Student: The target is a nuclear transport factor 2 family protein from Micrococcales, possibly just one domain of it: MTNQSLQAWYDNYLATFNAQDLSGLEEFLAPQIYFDWGGDMEDLDGREAFFAFYRIAWQHFTERVRGTVLAADEHHIRALVENTIEVTRDWPDSPLRSYTRGEVIHLKGEMTYTLQDRKITRIA

The starting design is a 66-residue minibinder: VTYEQVLANFARVIGQAESDGDRDILGKLLALRERFVASGSRDPMDLRRTNFRLFIYEAILANKRQ

How does it sit?

Tutor: All structures and binding outcomes here are model predictions, not measurements. The binder docks through its third helix. Its F52, F55 and I56 cover a hydrophobic patch formed by the target's L44, A49, F53, I56, W91, P95 and L96. Further along, binder A59, I60 and N63 follow the target helix carrying E48, A52 and R55. At the other end, binder R48 and R49 meet target E42.

Student: What does T50A do in the first round?

Tutor: By the model, the design is about as likely to bind as before. Neither threonine nor alanine at this helix 3 position keeps contact with the target. The starting design remains the parent sequence, the best so far, on which each round builds.

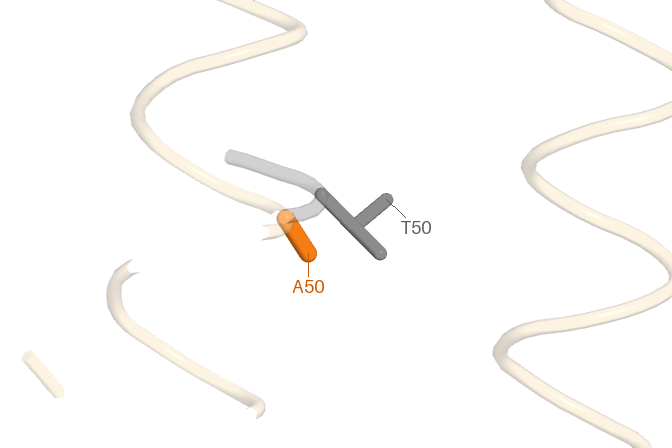
Binder mutation T50A, with the old side chain gray and the new one orange; target residues, blue in these close-ups, are too distant to be drawn. Throughout, dashed lines are the polar contacts of just the one model drawn; the text counts only contacts that most of the models share.

Student: And R49W, F55Y, I56A and I60V together?

Tutor: That variant is far less likely to bind, and the model cannot place it reliably. All the replaced residues touched the target, with binder I56 lying against target L44, A49 and F53. Shrinking both isoleucines may strip away hydrophobic contact, but no single mutation can be blamed.

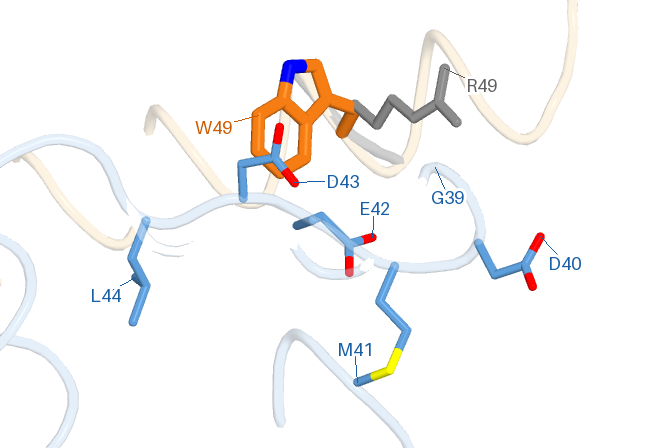
R49W, laid onto the parent's pose, near target D40, M41 and E42.

Student: What about L30Q, M45Q, I56M and N63Q?

Tutor: The predicted chance of binding drops sharply, with no dependable docking. Binder L30, in helix 2, was away from the target, M45 only grazed target D40, and N63 rested on target R55. A flexible methionine may fit worse than branched I56, or polar Q30 may unsettle the binder's fold.

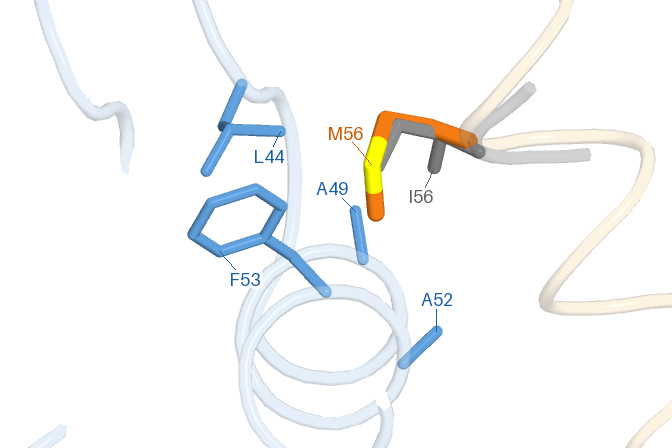
I56M beside target L44, A49, A52 and F53.

Student: How does A59P fare?

Tutor: It is much less likely to bind, by the model. The binder's alanine sat against target A52, and the variant has no clear placement. Proline lacks a backbone NH for helical hydrogen bonding, so it probably distorts the docking helix.

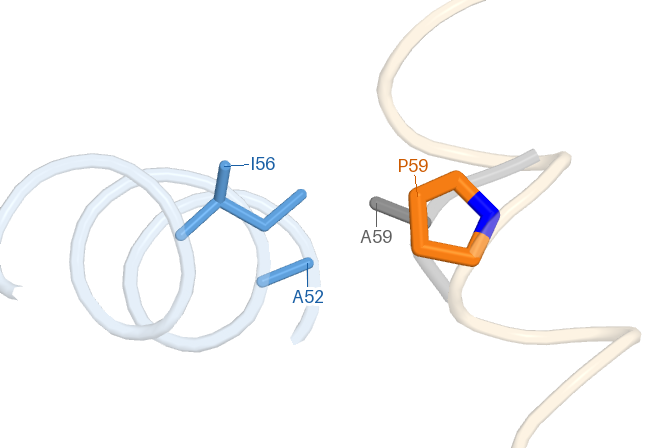
A59P near target A52 and I56.

Student: And A59M at the same spot?

Tutor: The model makes binding far less likely here too, and finds no trustworthy pose. A long, uncharged side chain may be awkward opposite target A52 in this arrangement, though no new contacts are available to confirm that.

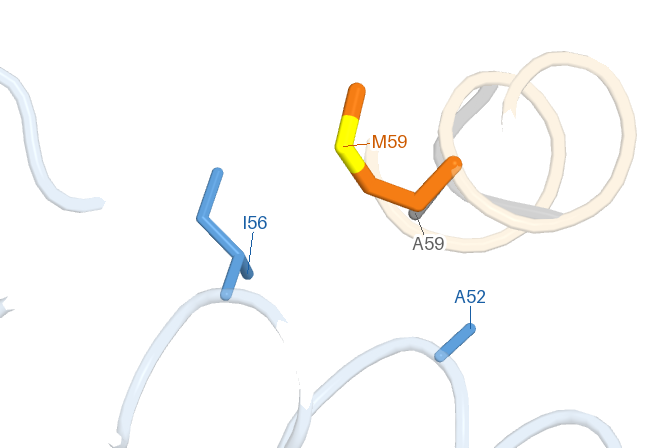
A59M facing target A52 and I56.

Student: What happens with I56F?

Tutor: Binding becomes far less likely in the prediction, and the docking is uncertain. Phenylalanine is hydrophobic too, but its rigid ring may not fit where isoleucine nestled among target L44, A49 and F53. Shape seems to matter.

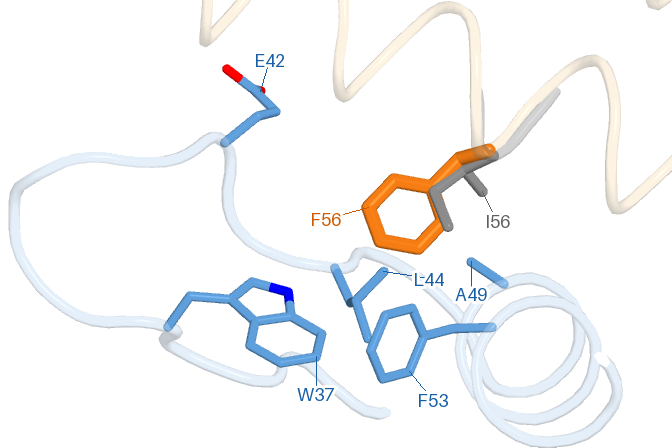
I56F among target W37, L44, A49 and F53.

Student: What about R48I?

Tutor: It is less likely to bind, by the model. The binder's arginine made a salt bridge with target E42 and a hydrogen bond to the backbone of target L96. Isoleucine can make neither, and only brushes target P95 and L96. Binder F52 also loses touch with target E42.

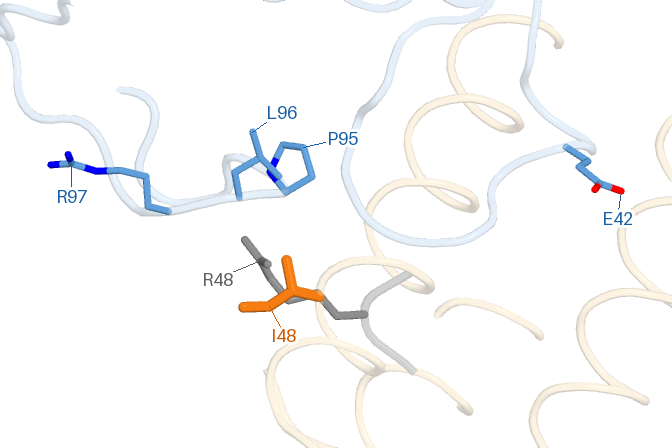
R48I near target E42, P95 and L96.

Student: And R48A?

Tutor: The modelled likelihood of binding falls again. Alanine keeps no lasting contact with the target. Both replacements remove the arginine's polar links, which suggests that this pose relies on them.

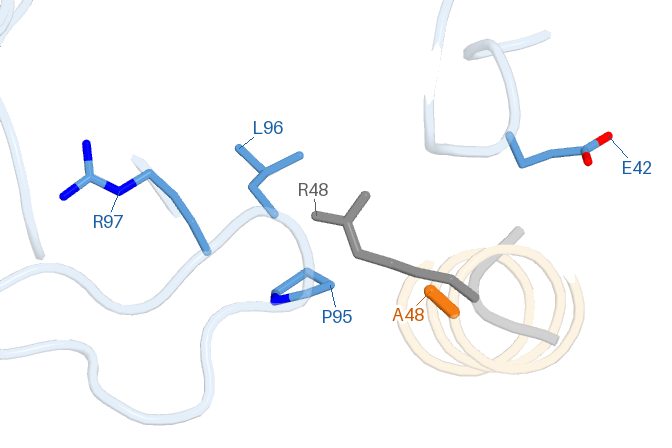
R48A with target E42, P95 and L96.

Student: What does I60K do?

Tutor: It leaves the design far less likely to bind, with no settled pose in the model. Binder I60 lay against target E48 and A49. Lysine might seem a partner for that glutamate, but the position apparently needs a compact nonpolar group over the alanine.

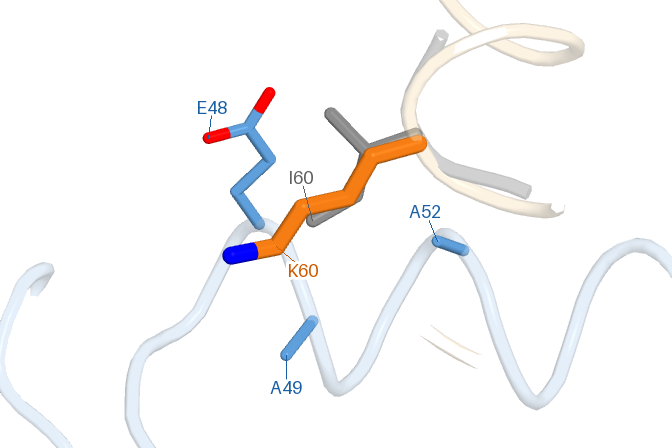
I60K opposite target E48, A49 and A52.

Student: How about R49F?

Tutor: By the model, this one is less likely to bind. The binder's arginine leaned on target E42, while the ring spreads over target D40, M41 and E42. Broader contact does not help, perhaps because a positive charge suits this acidic loop better.

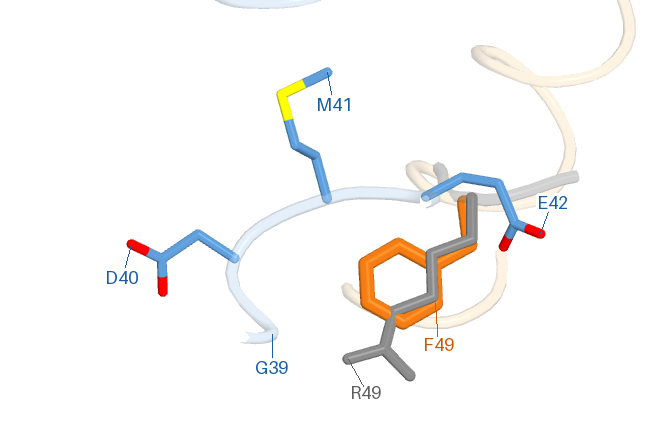
R49F along target G39, D40, M41 and E42.

Student: What comes of A59D?

Tutor: The design is far more likely to bind, by the model. Aspartate keeps the contact with target A52 and adds a salt bridge to target R55, which neither proline nor methionine could offer. That pairing probably drives the gain, although the pose also shifts. Binder R48 now meets target D93 and the S94 backbone, and binder R49 reaches target M41. Binder F52 leaves target E42 and L44, and binder F55 slips back from target I56. This variant becomes the parent sequence.

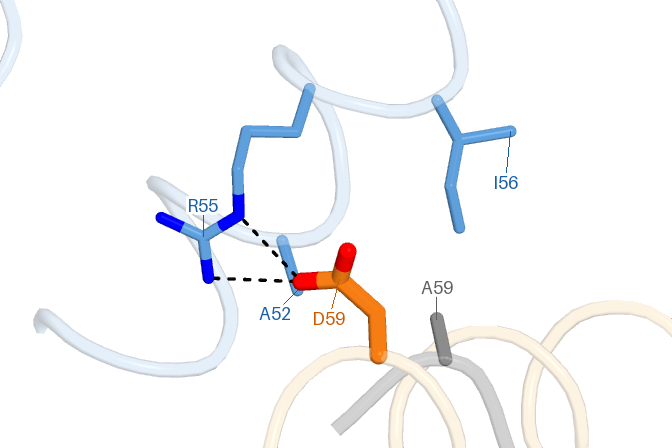
A59D beside target A52, R55 and I56.

Student: What about M45R, R48I, F55K and N63Q on that parent?

Tutor: Together they make binding more likely in the model, and all are carried forward. Binder M45 only skimmed target P95, whereas R45 hydrogen-bonds to the backbone of target S94 and P95. Binder I48 gives up the arginine's backbone bonds to target P92 and S94 but still touches target D93. Binder K55 replaces a ring that was doing little with a salt bridge to that same D93. Binder Q63 stays on target R55, and binder R49 loses target M41.

R48I hurt on its own in the earlier pose, so the new polar links may be compensating for it, but the credit belongs to the set.

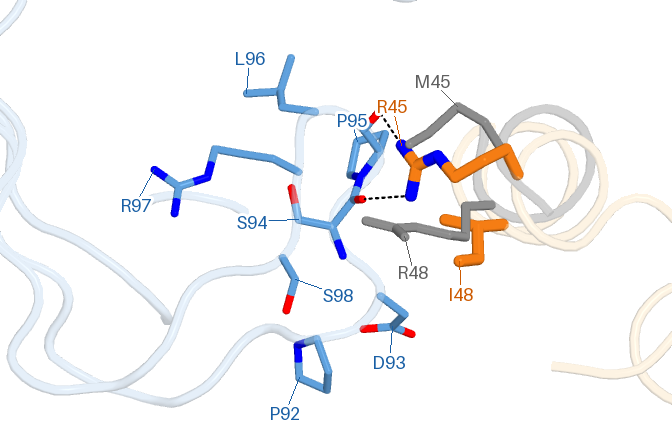
R48I and M45R along the target stretch from P92 to S98.

Student: And K64R?

Tutor: The model rates it more likely to bind, so it joins the parent sequence. The binder's lysine hardly reached target E48, while arginine forms a salt bridge with it. Its longer reach and broad charged tip plausibly outweigh the loss of a hydrogen bond from binder R49 to the target D40 backbone.

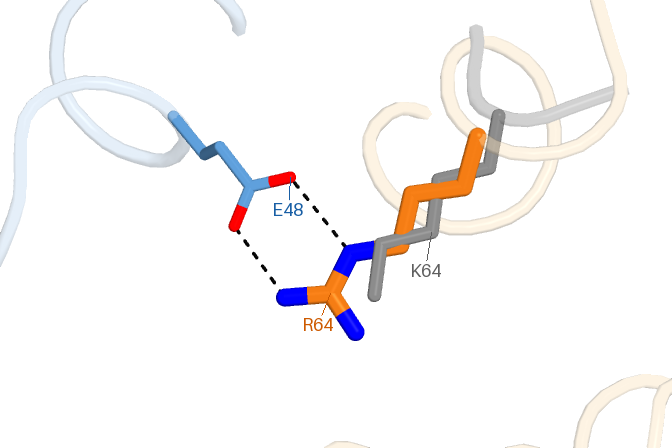
K64R next to target E48.

Student: What does F52A do?

Tutor: Predicted binding becomes far less likely. The binder's ring touched target F53, I56, W91 and P95, and alanine retains only P95. The pose shifts, and binder D59 loses its salt bridge to target R55. New contacts, from binder K28 to target D45 and binder R49 to target L96, do not make up for it. The ring appears to anchor the whole helix.

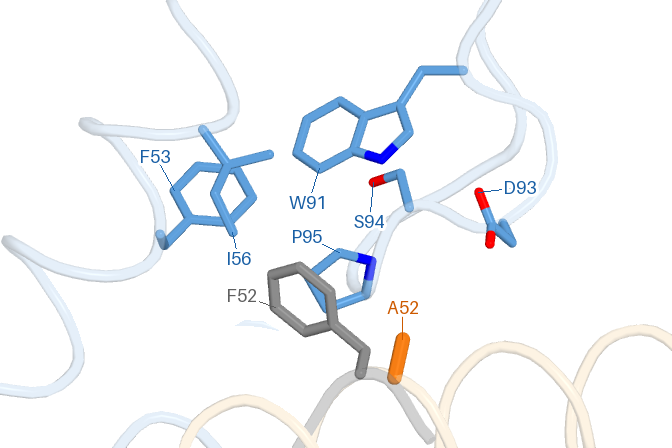
F52A amid target F53, I56, W91 and P95.

Student: What about I48L, F52L, I56S and D59E?

Tutor: That combination is much less likely to bind, and the model gives it no credible placement. Leucine shrinks the binder's aromatic anchor, serine puts a polar group where isoleucine met target A49, A52 and F53, and glutamate lengthens the partner of target R55. Any of these could matter, as could the reshaped side chain facing target D93.

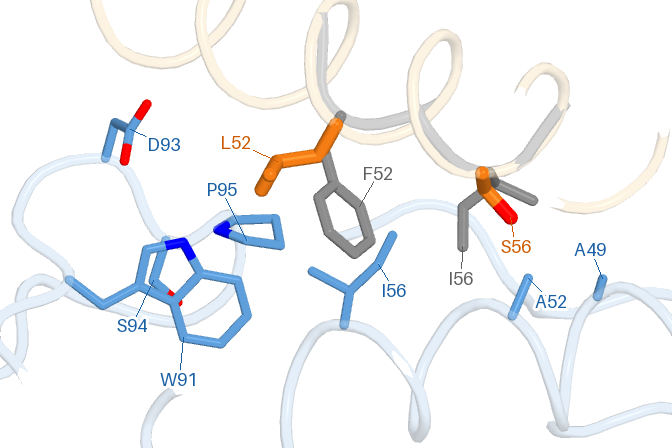
I56S and F52L, laid onto the parent's pose, near target A49, A52, I56, W91 and P95.

Student: How does E18R turn out?

Tutor: The modelled chance of binding is essentially unchanged, and the parent sequence stays. This helix 1 position holds no target contact with either charge. Binder R49 regains its hydrogen bond to the target D40 backbone, without evident benefit.

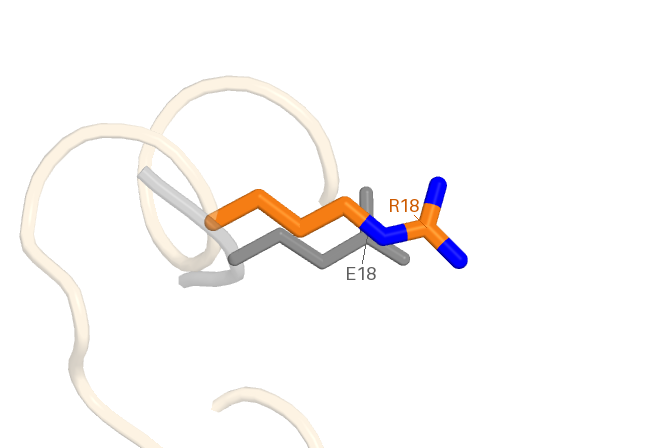
E18R, with no target residue near enough to draw.

Student: And R53P, K55R, D59M and I60V?

Tutor: By the model, the variant is less likely to bind. Binder R53 had a salt bridge to target E42 and a hydrogen bond to the target D43 backbone, and proline loses both. At binder position 55, arginine trades the salt bridge with target D93 for a backbone hydrogen bond and contact with target P95. Binder V60 keeps target E48 and A49.

The pose shifts, and binder M59 lies against target A52, F53, I56, W91 and P95, while binder F52 loses target I56 and W91. So methionine can be accommodated, but it forfeits the bridge to target R55. The lost charge pairs may explain the decline, as may proline in the helix.

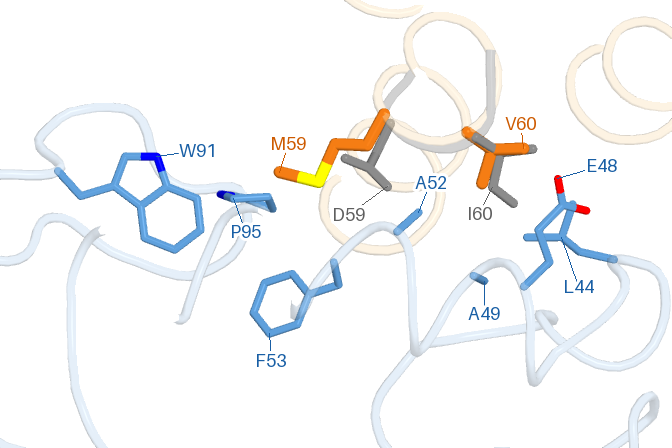
D59M and I60V, with the old binder laid onto the new pose, near target E48, A49, A52, F53 and W91.

Student: What about L32V?

Tutor: It is neither more nor less likely to bind to any clear degree, by the model, and is not kept. The leucine in binder helix 2 only grazed target E42, and valine falls short of it. Binder F52 picks up target M41, to little effect.

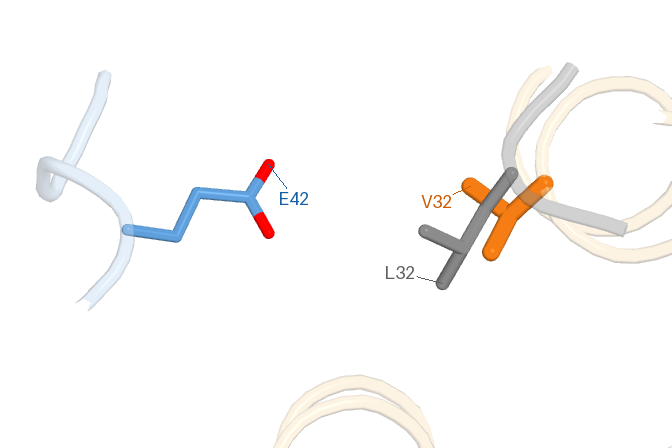
L32V near target E42.

Student: Which design is best overall?

Tutor: The one carrying M45R, R48I, F55K, A59D, N63Q and K64R. The model places it confidently and finds it far more likely to bind than the start: VTYEQVLANFARVIGQAESDGDRDILGKLLALRERFVASGSRDPRDLIRTNFRLKIYEDILAQRRQ

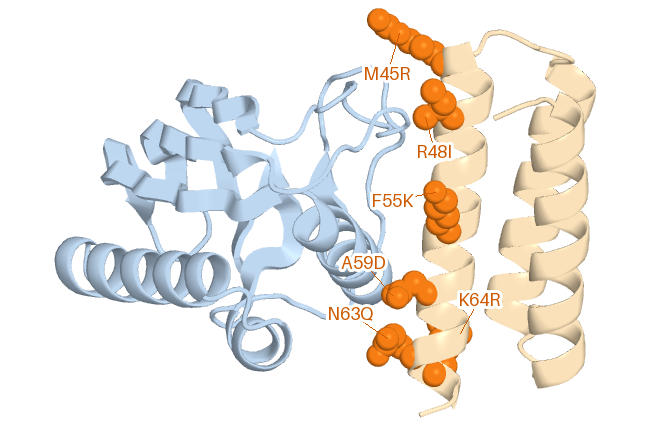
The final complex, with the target pale blue, the binder pale orange and the side chains that differ from the start as orange spheres.

Student: So what does this target want from a binder?

Tutor: The predictions favor a helix with a hydrophobic center and matched charges around it. At the center, the binder needs an aromatic F52 against target F53, I56, W91 and P95, with branched, nonpolar I56 and I60 over target A49 and its neighbors. Around them, a short acid at binder position 59 pairs with target R55, and arginine at 64 pairs with target E48. Binder K55 and R53 bridge to target D93 and E42, though neither is tested alone, and arginine is preferred to phenylalanine at binder position 49.

The predictions argue against proline in the docking helix, and, in the binder, against shrinking F52, putting a ring at 56, charging 60, or removing the polar links of 48 with nothing to replace them. The mutations tried at binder positions 18, 32 and 50, outside the main interface, make little difference.